# Antibody design against Amblyomma putative selenoprotein W 2a

The target is putative selenoprotein W 2a from Amblyomma ticks, or possibly one domain of it. Its site spans two strands, a short helix and neighbouring loops. The binder is an antibody Fv with a heavy chain (HC) and a light chain (LC), each numbered sequentially.

Target sequence: MRLRPRFEDLKRRILAKVPHATVTGATGRTRSFEVEINGVAVYSKLKNDRFPNFEEVVTRVLEASEGKPVQPVTGTQ

Starting design: VH: EVKLLESGPGLVAPSESLSITCTISGFSLANNNISWIRQPPGKGLEWLGVILPNNQTFFNSLFKSRLSITRDNSKSQVFLEMDSLQTDDTAMYYCAKLTSAPPGGYWGQGTSVTVSS VL: EIVMTQSPKFMSTSIGDRVNITCKATQNVLEFVTWYQQKPGQSPQALIFLADERATGVPARFTGSGSGTDFTLTINNVKSEDLADYFCLQLTQQPLTFGSGTKLEIK

All structures and outcomes here come from computation, not from measurement.

At the start, HC CDR-H3 lies against target R29, E34 and E36, while CDR-H2 meets target N38. LC CDR-L1 and CDR-L3 cover target V40 to Y43, and CDR-L2 faces target L46 and K47. Each design modifies the best so far, called the template.

## HC S100G and HC P103I

The first design combines HC S100G and P103I in CDR-H3, and is predicted to bind about as tightly as the template. Serine only grazes target E36, whereas glycine hydrogen-bonds to it through its backbone. Isoleucine just reaches target R29. However, HC A101 and P102 leave target E34, so gains and losses may cancel.

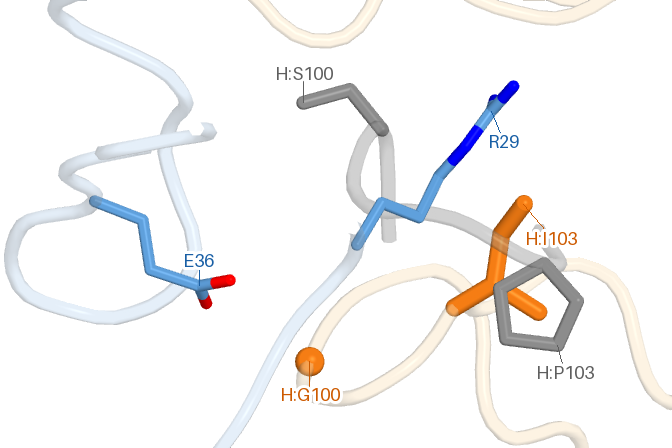
HC S100G and P103I near target R29 and E36, with the old binder overlaid on the new pose, old side chains gray, new ones orange and target residues blue. Here and below, any dashes link polar atoms that lie close in one sampled model; the text follows the consensus of the predictions, so the two can differ.

## HC N54G and HC A101S

Swapped into the template, HC N54G and A101S leave predicted binding essentially unaltered. In CDR-H2, glycine skims target T22 as asparagine does. In CDR-H3, serine rests against target E34 like alanine, its hydroxyl bringing no evident benefit.

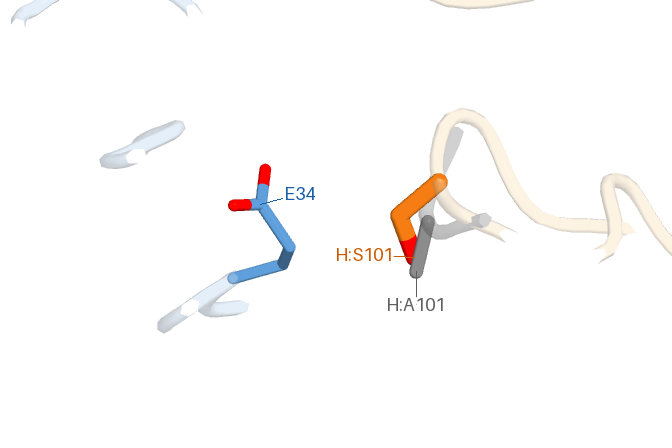
HC A101S beside target E34.

## LC L91M

Predicted binding after LC L91M is on par with the template. This CDR-L3 residue holds target A41 by a hydrogen bond between backbones, which either side chain allows. LC F49 gains contact with target R29, to little effect.

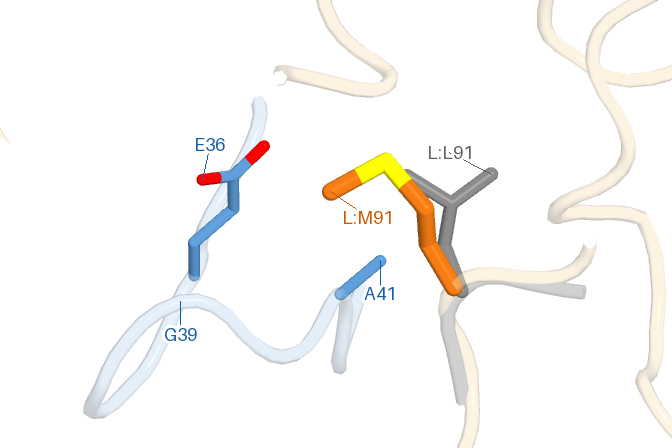
LC L91M with target E36, G39 and A41.

## LC F49L and LC E53P

With LC F49L and E53P, the design is a looser predicted binder. In the template, framework residue F49 brushes target L46, while E53 in CDR-L2 contacts L46 and forms a salt bridge with target K47. The variant cannot be placed reliably. Proline may distort the loop, but either change could be responsible.

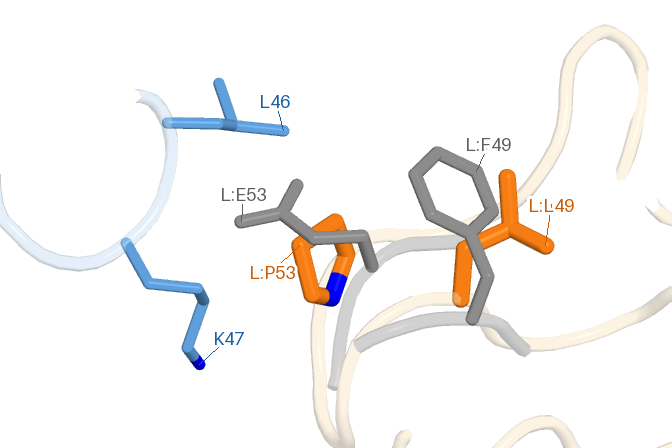
LC E53P and F49L with target L46 and K47.

## HC A101S and HC P103F

Introducing HC A101S and P103F makes little difference to modelled binding. Serine again keeps target E34, and phenylalanine reaches target G28 and R29, where proline has no stable contact. HC P102 loses target E34 and LC E53 loses target L46, perhaps offsetting the gain.

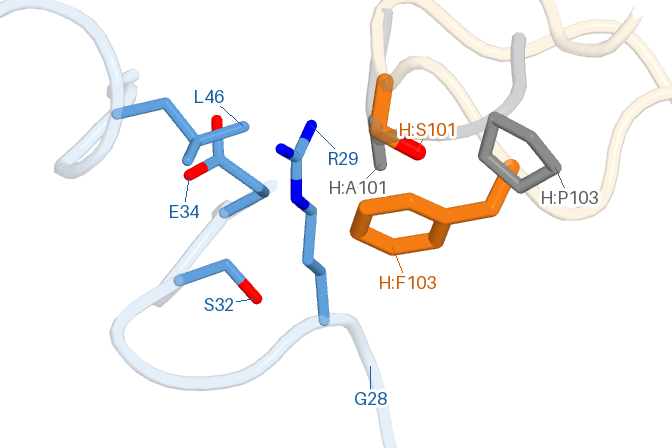
HC P103F and A101S with target G28, R29, S32, E34 and L46.

## LC F32K and LC T92I

Expected binding after LC F32K and T92I is worse. The F32 ring in CDR-L1 normally covers target A41, V42 and Y43, while T92 in CDR-L3 only skirts target V40 and A41. No dependable pose emerges. A charge on this nonpolar patch is a plausible cause, though the changes are not separated.

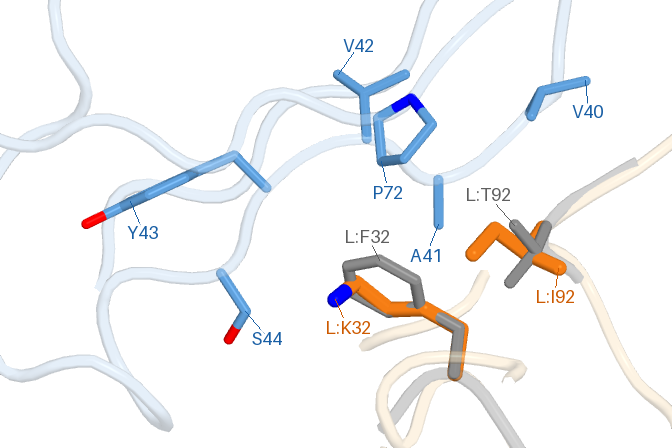
LC F32K and T92I with target V40 to S44 and P72.

## HC L98I and LC L30S

HC L98I with LC L30S gives a predicted binder comparable to the template. Isoleucine in CDR-H3 loses a faint touch on target E36, and serine in CDR-L1 gives up target P72. HC S100 replaces T99 in hydrogen-bonding to E36. The salt bridge from LC E53 to target K47 also disappears, suggesting it is dispensable.

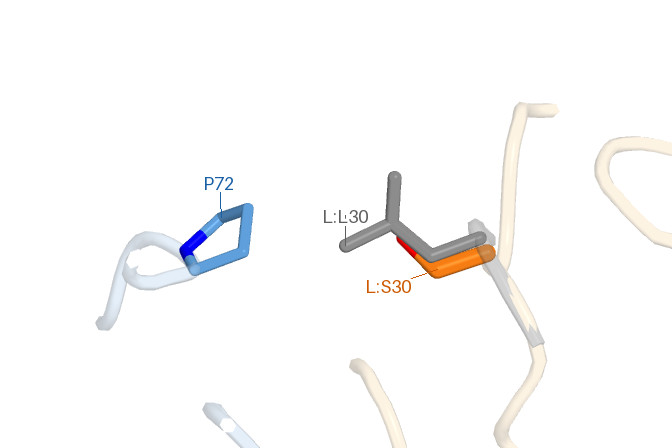
LC L30S near target P72.

## HC L52T and LC L30Y

Placed in the template, HC L52T and LC L30Y scarcely shift predicted binding. The shorter threonine in CDR-H2 retreats from target N38, while tyrosine takes over leucine's contact with target P72. LC position 30 appears to tolerate very different sizes.

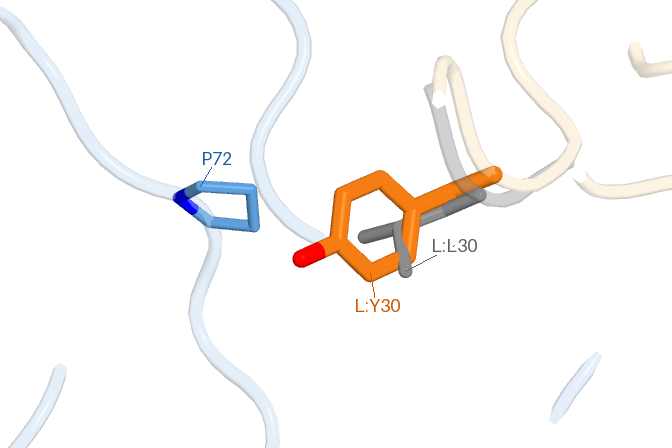
LC L30Y against target P72.

## HC S100H and LC E53I

Predicted binding after HC S100H and LC E53I is better, and this design becomes the template. Where serine hardly reaches the strands, histidine nestles against target E34, E36 and A41. It hydrogen-bonds to E36 through both backbone and side chain, and to the backbone of target Y43, while HC T99 loses its bond to E36. Isoleucine keeps target L46 but drops the K47 salt bridge.

Histidine's polar ring suits this mix of acidic and backbone groups and probably drives the gain, although neither change is tested alone.

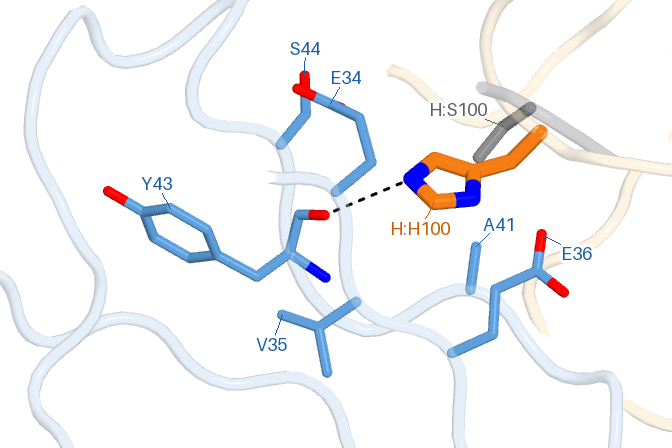
HC S100H with target E34, V35, E36, A41, Y43 and S44.

## HC L52N and LC L91M

The design with HC L52N and LC L91M is a tighter predicted binder, and both changes enter the template. Leucine merely leans on target N38, whereas asparagine hydrogen-bonds to it, amide to amide. Nearby, HC N31 meets target T24, HC P53 meets target T22, and HC N54 bonds to the backbone of target H20.

Methionine preserves the backbone bond to target A41. Since it was neutral alone on the earlier template, asparagine is the likelier contributor.

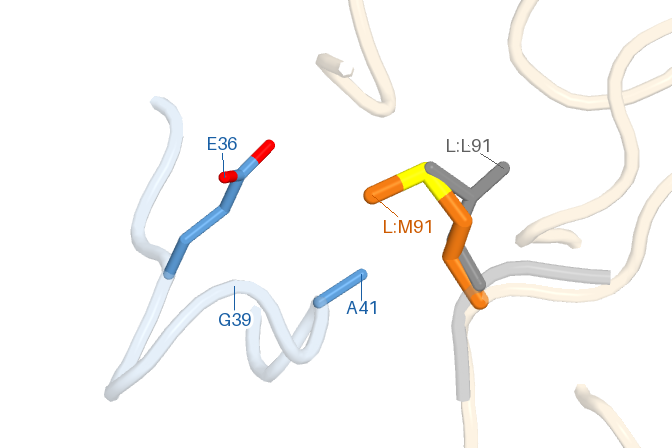
LC L91M beside target E36, G39 and A41.

## LC I53F

Swapped in, LC I53F leaves expected binding about the same. The ring adds target K47 to isoleucine's contact with L46, but HC P102 and LC R54 both let go of target R29. Extra bulk here seems to trade one contact for others.

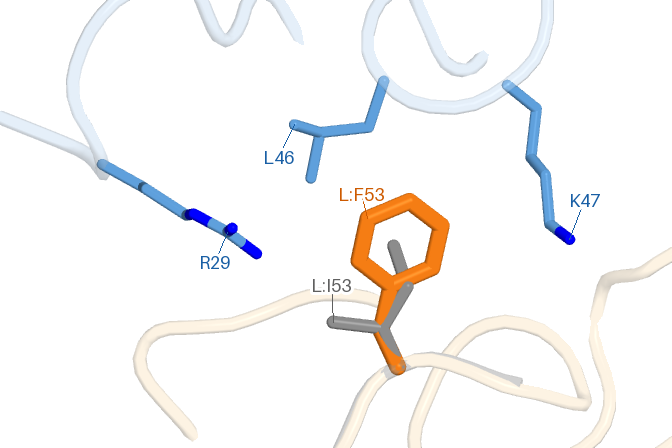
LC I53F with target R29, L46 and K47.

## HC L98F and LC D52E

Modelled binding after HC L98F and LC D52E is worse. Phenylalanine, like leucine, only grazes target E36, and HC H100 gains a hydrogen bond to target E34. Glutamate in CDR-L2 retains the salt bridge to target K47, but LC L50 loses its backbone hydrogen bond to that lysine. The longer acid may upset the local fit, though phenylalanine could also contribute.

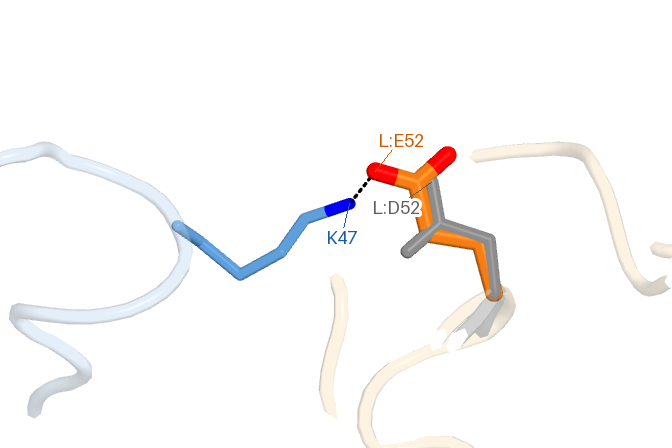
LC D52E facing target K47.

## HC P103D

HC P103D yields a tighter predicted binder and is carried into the template. Proline here rests against target G28; aspartate instead forms a salt bridge with target R29, and HC T99 regains its hydrogen bond to target E36. This single change suggests that charge pairing suits the arginine better than the nonpolar contacts tried earlier.

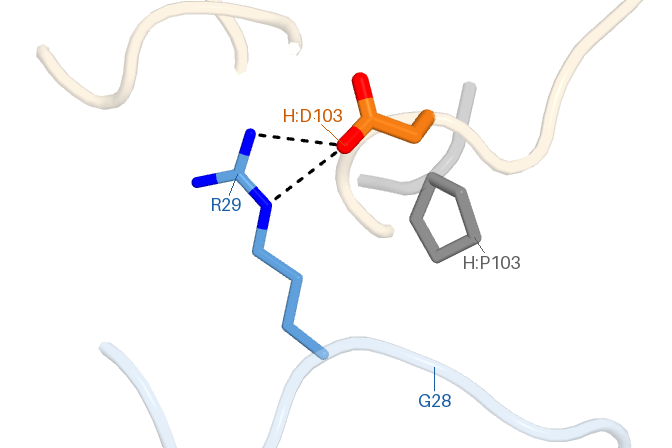
HC P103D with target G28 and R29.

## LC F32L and LC L50I

Together, LC F32L and L50I impair predicted binding. Leucine at 32 keeps target A41 but loses V42 and Y43. Isoleucine at 50 in CDR-L2 keeps target L46 and K47 but loses S44, and LC I53 slips off L46. Both remain hydrophobic, so size and shape probably matter.

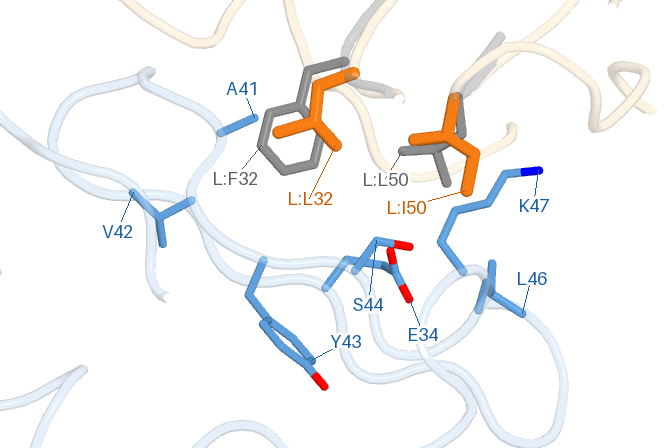
LC L50I and F32L with target E34, A41 to S44, L46 and K47.

## HC T99S

Expected binding after HC T99S matches the template, which keeps threonine. Either hydroxyl hydrogen-bonds to target E36, so the methyl group appears unnecessary.

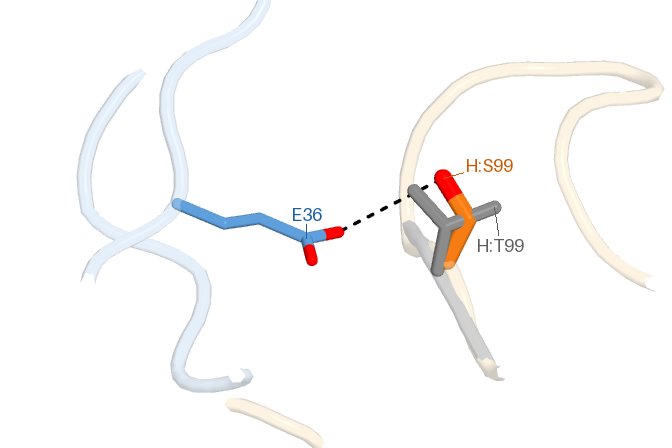
HC T99S beside target E36.

## HC D103E and LC D52I

HC D103E with LC D52I makes a looser predicted binder. Glutamate preserves the salt bridge to target R29, also lying against it and bonding to its backbone. Isoleucine touches target K47 but cannot pair with its charge, and LC L50 again loses its backbone bond to K47. These losses are the likelier explanation.

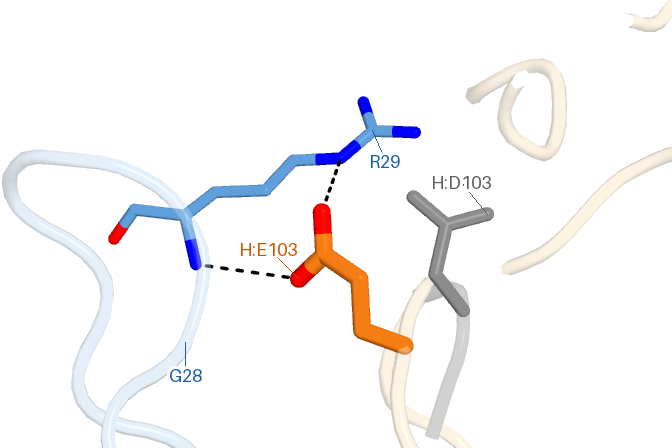
HC D103E with target G28 and R29.

## HC N33Y and LC L50W

Added to the template, HC N33Y and LC L50W sharply impair predicted binding. In CDR-H1, tyrosine turns glancing contacts with target N38 and G39 into close ones and bonds to the N38 backbone. Tryptophan reaches target Y43 but loses L46 and the backbone bond to K47, while LC F32 shifts from Y43 to target P72. Crowding by tryptophan may explain this, though tyrosine's share is unknown.

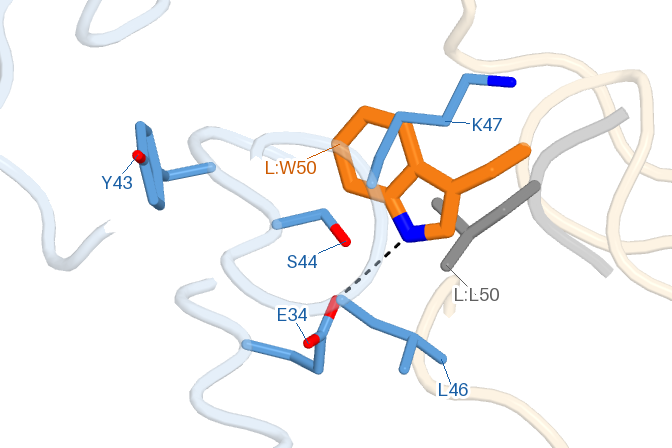
LC L50W with target E34, Y43, S44, L46 and K47.

## The resulting design

The best design carries HC L52N, S100H and P103D with LC E53I and L91M. It is predicted to bind far better than the start, with a confidently modelled interface.

Final sequence: VH: EVKLLESGPGLVAPSESLSITCTISGFSLANNNISWIRQPPGKGLEWLGVINPNNQTFFNSLFKSRLSITRDNSKSQVFLEMDSLQTDDTAMYYCAKLTHAPDGGYWGQGTSVTVSS VL: EIVMTQSPKFMSTSIGDRVNITCKATQNVLEFVTWYQQKPGQSPQALIFLADIRATGVPARFTGSGSGTDFTLTINNVKSEDLADYFCLQMTQQPLTFGSGTKLEIK

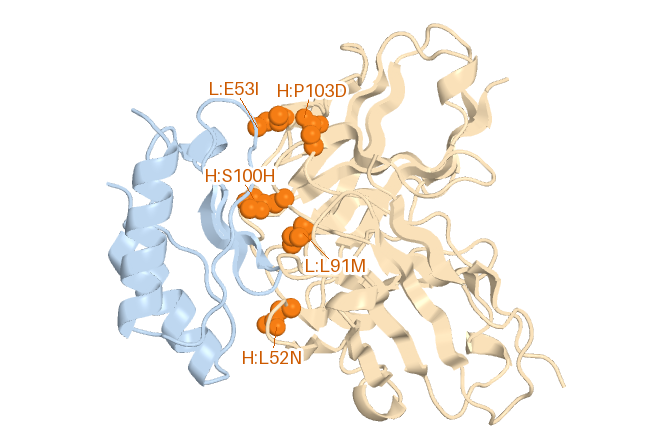
The whole final complex, with the target pale blue, the binder pale orange and side chains differing from the start as orange spheres.

## What this target wants

On the heavy chain, the predictions favor polar partners: histidine at HC 100 for the strands around target E36, a small hydroxyl at HC 99, asparagine at HC 52 for target N38, and aspartate at HC 103 for target R29.

On the light chain, they favor phenylalanine at LC 32 over target A41 to Y43, leucine at LC 50 against target S44, L46 and K47, and aspartate at LC 52 for K47. LC 53 accepts isoleucine or phenylalanine against L46, and LC 91 holds the A41 backbone with leucine or methionine. LC 30 and HC 101 appear more forgiving.

The predictions argue against replacing LC F32, L50 or D52, or placing proline at LC 53, although each warning comes from paired changes. Added bulk or extra contacts alone do not assure better predicted binding.